# Editing a minibinder against a Bacilli NTP pyrophosphohydrolase

The target was an NTP pyrophosphohydrolase from Bacilli.

Target sequence: MHIFGTVKDGLNYKVRKGAYAVIFEEGYPKKVALIRAHGNQYFLPGGGVESDETDAQCLRRELLEETGHLIDEIRYLDHAQRYFLSTLPVVQPMINDGYFYTTRLGQKIQAPIETDNFLEWVDVRQSADLMFHEHQAWAIQKALDQLQDRP

Starting binder sequence: GIKIIVNDPRVEVVAPLYRDDLGRLILQIVLLIRDDDDDDDDDDDGNYKYYKLQFPLKSPLFTRSLKVADYDVNILAKKRSDGRYDVRITVRRA

This is the structural model for those sequences.
């Protein structure tokens, strides 16, 4: 299991599970789908897994909310945790318990429900420098490595 | 929360619950149904049909029974004491 961020002993970490999608554009140059939010912060599509849903249900819901697109070919990629301090409303040590998938972007069936999120296709070679969260940049590289290793 | 019960592996259900621009609480249900003419085991070839349904939730209890393509869809939404809704969506082949 991969760990990101600084682990401090004696803190009471609250765990939040998330599911995230790495989606490549077919063709050349290779591009990855990112969500731009909060001005110029970049994230993988996805979000927190709710108590009654599977990872796949979470991904389908989050992609529809964030982009208006359906998805398919949901395949497990890897798992990583990111340790951080949430500062709102109070300081709370947190673990993002992230489950990462590759998927294919399907048909756009509506405008995004979340109007402050913008889907952008970004050259994979530039994506690591843009990613707000380190473990998401790692996930993109992991997915890219798996494509290069296939027979 | 939203609970989805489907008895056919060719059907996927996506059910966002959100407030629209007018402040109305909307339950959206999107059914993704795989085309029977697909002869491979890969679901990535674009052979899905989709159906969008939207229901404003105004009352403490909302129920609907309807048919979508070859499926019976049953919706039950109940308002909790904290004002949030618990939703159950059942999709069964007719």
């Amino acid at each position: 299991m991969h760990i990101f961020g600084t682990v401090k002993d004696g803190l009471n970490y609250k765990v939040r599970k998330g599911a995230y999608a790495v989606i490549f554009e077919e063709g050349y140059p290779k591009k990855v789908a990112l969500i731009r939010a909060h001005g110029n912060q970049y994230f993988l599509p996805g979000g927190g897994v709710e108590s009654d849903e599977t990872d796949a249900q979470c991904l389908r819901r989050e992609l529809l909310e964030e982009t208006g697109h359906l998805i398919d070919e949901i395949r497990y990629l890897d798992h990583a945790q990111r340790y951080f301090l949430s500062t709102l409303p109070v300081v709370q040590p947190m673990i993002n318990d992230g489950y990462f998938y590759t998927t294919r972007l399907g048909q756009k069936i509506q405008a995004p429900i979340e109007t402050d999120n913008f889907l952008e296709w970004v050259d994979v070679r530039q994506s690591a420098d843009l990613m707000f969260h380190e473990h998401q940049a790692w996930a993109i590289q992991k997915a890219l490595d798996q494509l290069q290793d296939r027979p | 929360g939203i609970k989805i019960i489907v008895n056919d592996p060719r059907v996927e259900v996506v059910a966002p619950l959100y407030r629209d621009d007018l402040g109305r609480l909307i339950l959206q249900i999107v059914l993704l149904i795989r085309d029977d003419d697909d002869d491979d085991d890969d679901d990535d070839d674009g052979n899905y049909k989709y159906y969008k349904l939207q229901f404003p939730l105004k009352s403490p209890l909302f129920t609907r029974s309807l048919k979508v393509a070859d499926y019976d869809v049953n919706i039950l939404a109940k308002k909790r004491s904290d004002g949030r809704y618990d939703v159950r969506i059942t999709v069964r082949r007719a």

All structures and changes in binding described here were predicted by computation, and none was checked by measurement.

## Variant 1: D45S/Y50T

D45S/Y50T was predicted to bind far worse than the starting design, which remained the running best. On the binder's fourth strand, Y50 had rested against target L70, Q107 and I109, whereas the shorter threonine only grazed L70 and I109. Binder loop position 45 made only marginal contact as either aspartate or serine. The lost tyrosine packing was the likelier cause, though the edits were not tested separately.

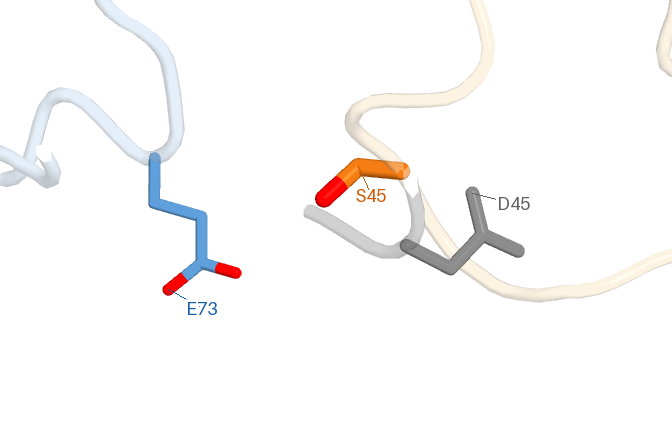
D45S near target E73, with the old binder laid onto the new pose, the old side chain in gray, the new one in orange and the target residue in blue. Throughout, dashed lines are the polar contacts of just the one model drawn; the text counts only contacts that most of the models share.

## Variant 2: I4V/V14S

With I4V/V14S, predicted binding was far worse, and the edits were dropped. Binder V14, on the second strand, had nestled against the target helix at R60, R61 and L64, while I4 on the first strand only brushed target Q57. The variant could not be placed reliably on the target. A small, polar serine probably made a poor partner for leucine and the hydrocarbon stems of the arginines.

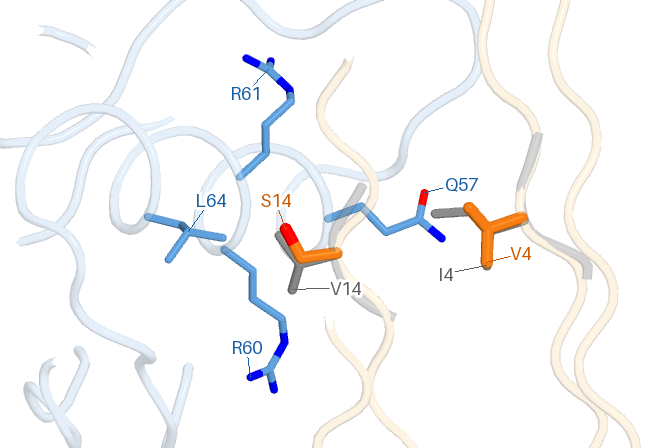
I4V/V14S laid onto the earlier design's pose, with target Q57, R60, R61 and L64.

## Variant 3: I4V/Y50A

I4V/Y50A was also predicted to bind far worse than the running best. Neither new residue kept a stable contact with the target. Binder position 4 had little to lose, but alanine at 50 gave up the ring that had covered target L70, Q107 and I109. This again suggested that the largely hydrophobic patch needed some cover.

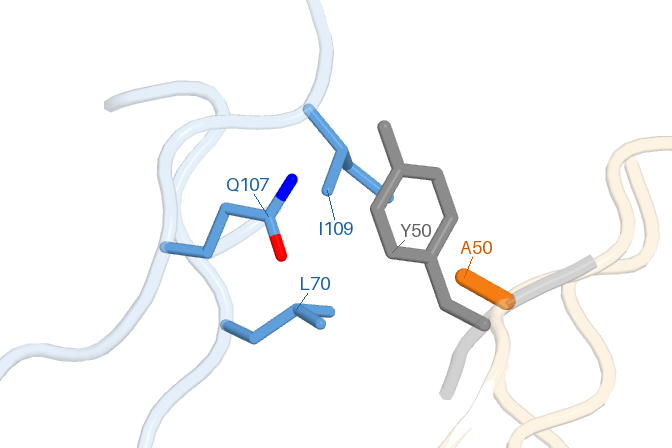
Y50A beside target L70, Q107 and I109.

## Variant 4: V14A/Q28T

The prediction for V14A/Q28T was far worse binding, so the starting design stood. Alanine trimmed the binder side chain facing target R60, R61 and L64. On the third strand, threonine replaced a glutamine that had hydrogen-bonded to target Q110. No trustworthy pose emerged, so it could only be inferred that one or both shorter side chains failed to reach their partners.

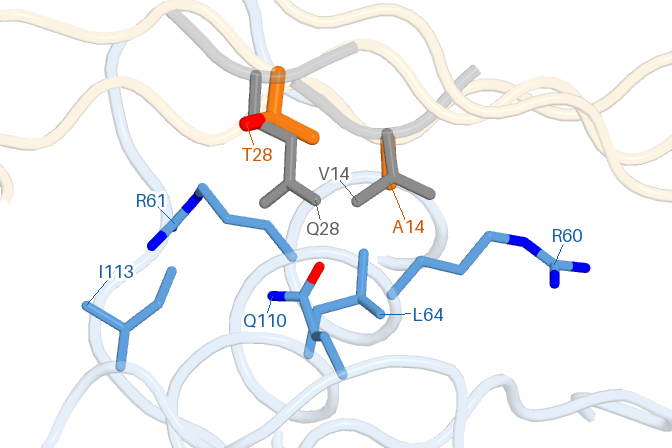
V14A/Q28T with target R60, R61, L64, Q110 and I113.

## Variant 5: Q28E/D43E

A binder carrying Q28E/D43E was predicted to bind worse and was set aside. Its E28 still hydrogen-bonded to target Q110, while loop position 43 lost a faint contact with target E73 and R104. Binder K52 gained a hydrogen bond to target Q110 but stopped packing against I109. The new negative charge at 28 may have drawn the lysine away from that hydrophobic contact.

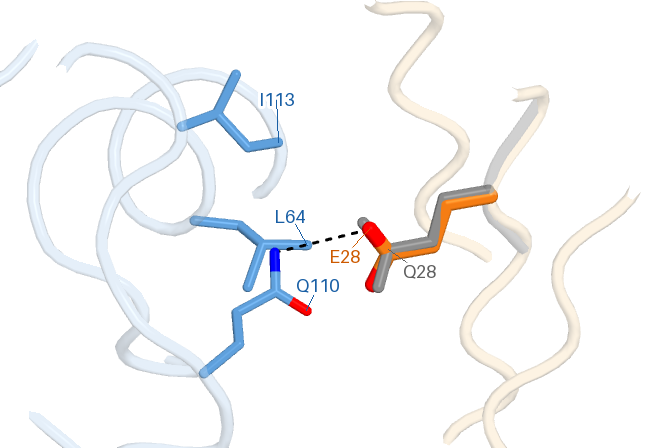
Q28E among target L64, Q110 and I113.

## Variant 6: D44N/D45S

D44N/D45S was predicted to bind better and became the running best. Binder D44 had lain against target E73 and made a backbone hydrogen bond to R104, which binder D45 also grazed. Neither replacement held a steady contact, so the contacts did not explain the gain. One possibility was electrostatic: the edits removed two negative charges from an aspartate-rich binder loop near the target's acidic D72 and E73.

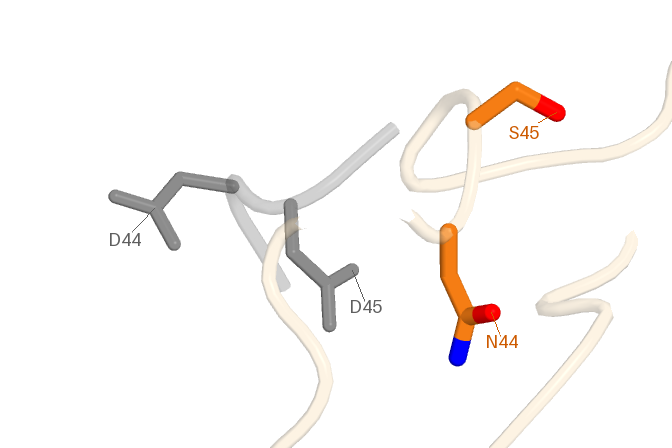
D44N/D45S, with the old binder laid onto the new pose and no target residue near enough to draw.

## Variant 7: V30W/K52F

Adding V30W/K52F to the new running best made predicted binding far worse, and neither edit was kept. Binder V30 on the third strand and K52 on the fourth had both pressed against target I109, with the lysine also hydrogen-bonding to its backbone. The variant had no dependable pose. Phenylalanine's side chain could not supply that bond, and tryptophan may have been too bulky for the valine's space.

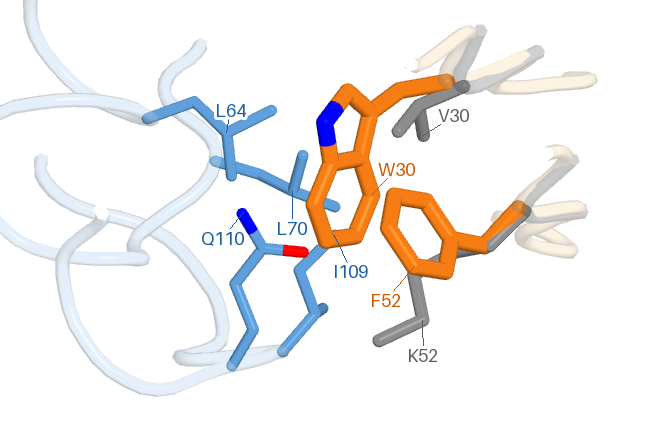
V30W/K52F laid onto the earlier design's pose, with target L64, L70, I109 and Q110.

## Variant 8: V14I/Q28L

V14I/Q28L was predicted to bind worse, leaving the running best unchanged. Binder I14 kept valine's contacts with target R60, R61 and L64, but L28 lost the hydrogen bond to target Q110 and only skimmed the surface. The pose shifted, and binder E12 lost its packing and salt bridge with target R60, while binder K52 lost its packing on target I109. The polar contact at 28 may have helped hold the binder in position.

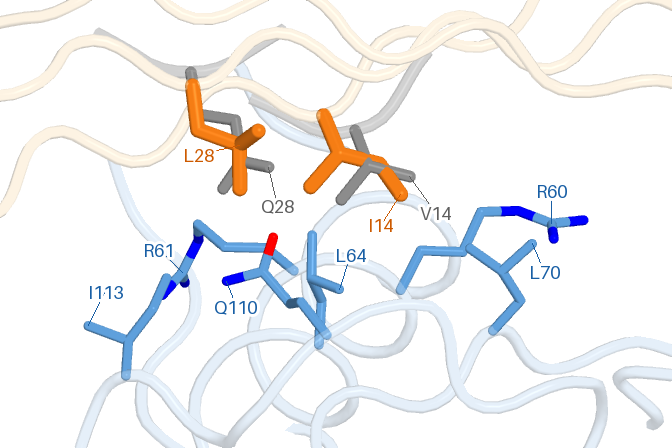
V14I/Q28L with target R60, R61, L64, L70, Q110 and I113.

## Variant 9: V14I/P16L

With V14I/P16L, the binder was predicted to bind better, and both edits were carried forward. Binder I14 again met target R60, R61 and L64. Farther along the second strand, P16 had touched target L64, E65 and I113, whereas leucine lay against R61, L64 and I113.

The larger hydrophobic side chains may have fitted the helix more snugly, and replacing proline restored a backbone NH that could have steadied the strand. V14I had now appeared in both a loss and a gain, a reminder that a paired edit cannot be judged apart from its companion.

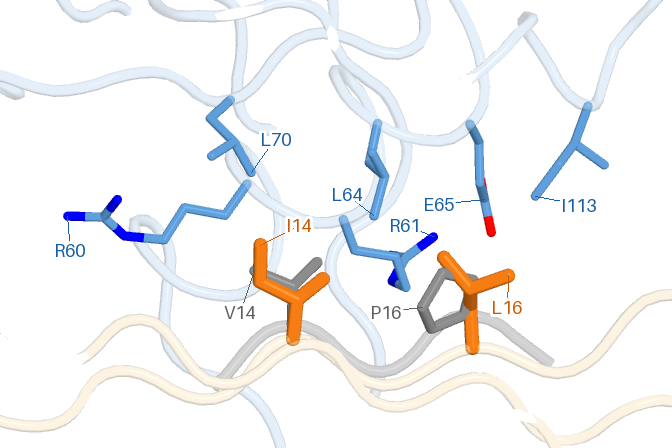
V14I/P16L against target R60, R61, L64, E65, L70 and I113.

## Variant 10: Y50I/K52E

Far worse binding was predicted for Y50I/K52E, which was discarded. Both fourth-strand binder residues had contacted target I109, with Y50 also reaching L70, but the new pose was too uncertain to interpret. Glutamate reversed the charge at 52 and could not donate lysine's hydrogen bond to the I109 backbone. That was a plausible cause, although losing the ring at 50 may have contributed.

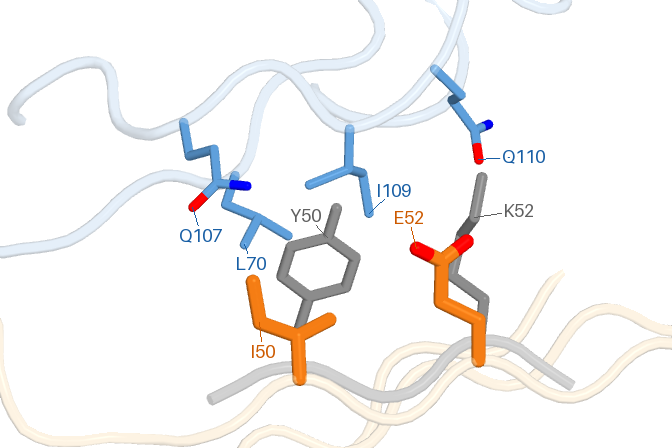
Y50I/K52E with target L70, Q107, I109 and Q110.

## Variant 11: E12S/L32N

E12S/L32N was predicted to bind far worse and was not retained. On the binder's second strand, E12 had formed a salt bridge with target R60, and on the third, L32 had leaned on target L70. No reliable placement was found for the variant. Serine removed the charge, and asparagine put a polar amide where two leucines had met, so either edit could have been responsible.

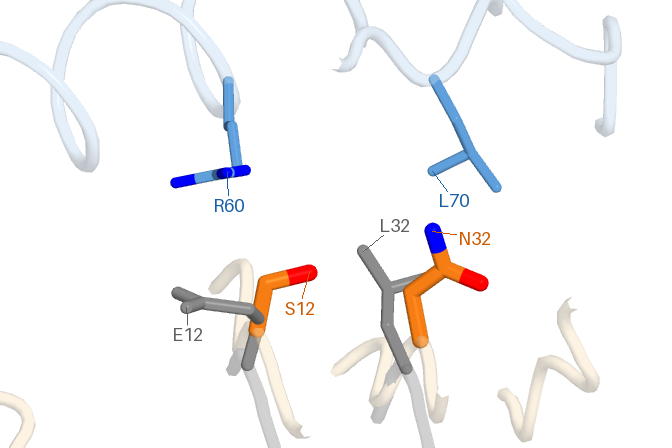
E12S/L32N near target R60 and L70.

## Variant 12: V30L/S45N

Predicted binding was far worse with V30L/S45N, and the running best stood. Binder L30 still packed against target I109, while loop position 45 lost its slight contact with target D72 and R104. Elsewhere, binder Y50 left target L70, and binder K52 lost its hydrogen bond to the I109 backbone. Together with the V30W variant, this suggested that extra bulk at 30 disturbed neighbouring contacts.

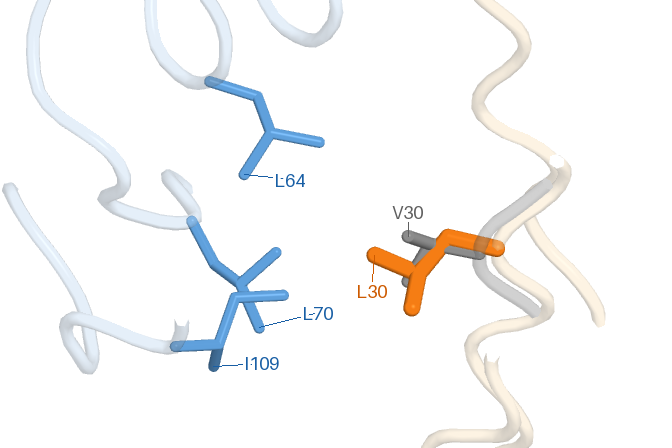
V30L among target L64, L70 and I109.

## Variant 13: N44Y/Y50V

N44Y/Y50V was predicted to bind about as well as the running best and did not replace it. Binder N44 had brushed target D72, E73 and I74, while tyrosine there found no lasting contact. Binder V50 lost target L70 but still packed against I109.

The ring at 50 was therefore dispensable in this setting. Valine may have preserved hydrophobic contact that threonine and alanine could not, although those variants also differed elsewhere.

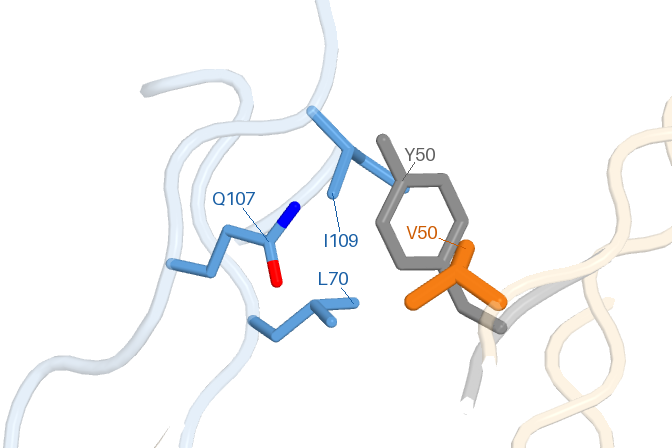
Y50V beside target L70, Q107 and I109.

## Variant 14: E12Q/S45A

The E12Q/S45A variant was predicted to bind worse and was dropped. Binder Q12 stayed against target R60 but, being neutral, formed no salt bridge. Alanine at 45 lost serine's light contact with target D72 and R104, and binder Y50 slipped off target L70. Any of these losses could have contributed.

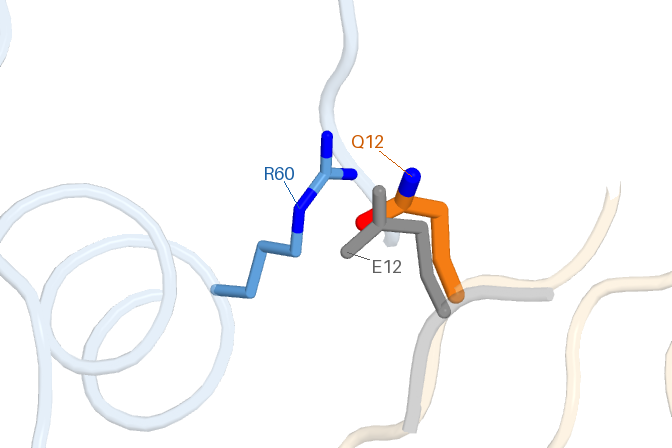
E12Q next to target R60.

## Variant 15: E12S/Y18R

E12S/Y18R left predicted binding about the same, and the running best was retained. Binder S12 touched target R60 without a salt bridge, and R18 on the second strand lay against target I113 as tyrosine had, probably through its hydrocarbon stem. Unless the arginine offset a loss, the salt bridge mattered little. That made L32N the likelier cause of the predicted drop in variant 11.

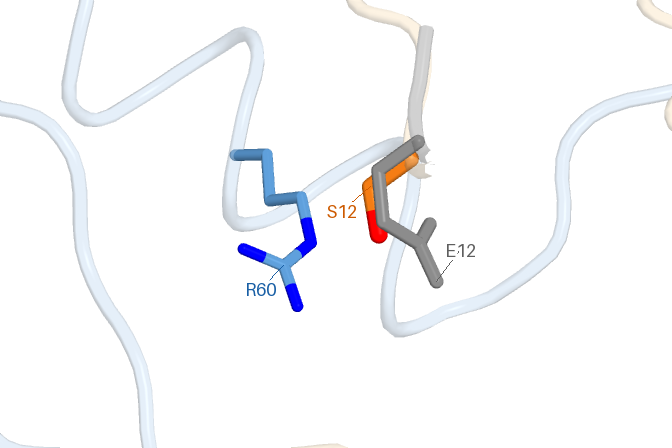
E12S next to target R60.

## Variant 16: Y18H/D43I

Y18H/D43I was predicted to bind better and became the running best. Binder H18 kept the contact with target I113, and I43 in the loop only grazed target R60 and D72. Its neighbour N44, however, gained a backbone-to-backbone hydrogen bond with target E73, bonded to the backbone of I74 and packed against that residue. Binder E12 lost its salt bridge to target R60.

Removing another negative charge may have let the loop settle against this acidic stretch, though a contribution from H18 could not be excluded.

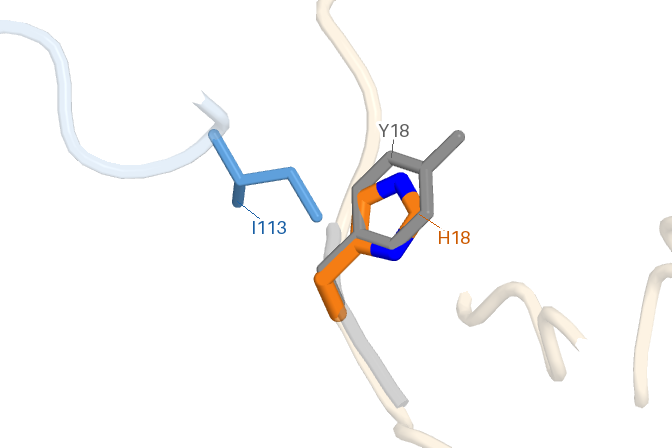
Y18H beside target I113.

## The final design: V14I/P16L/Y18H/D43I/D44N/D45S

The best design overall combined the edits of variants 6, 9 and 16. It was predicted to bind far better than the start, with a confidently modelled interface.

Final binder sequence: GIKIIVNDPRVEVIALLHRDDLGRLILQIVLLIRDDDDDDDDINSGNYKYYKLQFPLKSPLFTRSLKVADYDVNILAKKRSDGRYDVRITVRRA

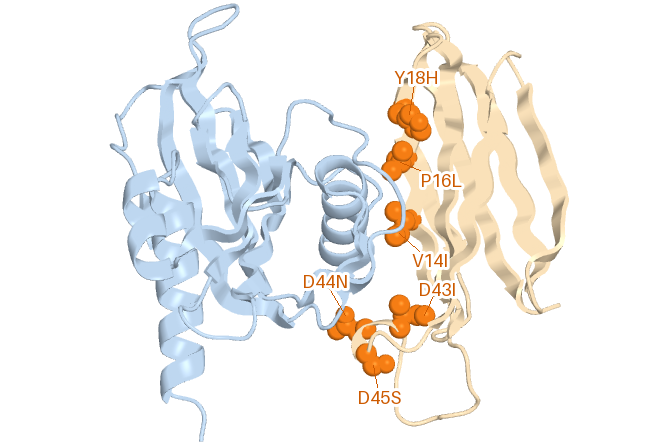
The whole final complex, with the target in pale blue, the binder in pale orange and the side chains that differ from the start as orange spheres.

## What this target wants from a binder

Against the target helix around R60 and R61, and nearby I113, the predictions favored sizeable aliphatic side chains at binder positions 14 and 16, here isoleucine and leucine. Position 18 seemed more permissive, since tyrosine, arginine and histidine all reached target I113.

Over target L70 and I109, they favored hydrophobic cover from the binder: a compact valine at 30, leucine at 32, and tyrosine or possibly valine at 50. Polar contacts bordered this patch in the final model. Binder Q28 and K52 hydrogen-bonded to target Q110, K52 also bonded to the I109 backbone, and the unedited binder Y48 packed against target L70 and bonded to D72.

Near target D72, E73 and I74, the predictions favored a less acidic binder loop at positions 43 to 45, with N44 bonding to the target backbone. Binder position 12 stayed against target R60, but its salt bridge appeared optional.

The edits to avoid, as inferred from paired changes, were serine or alanine at 14, replacements for the glutamine at 28, extra bulk at 30, a polar residue at 32, alanine or threonine at 50, and loss of the lysine at 52.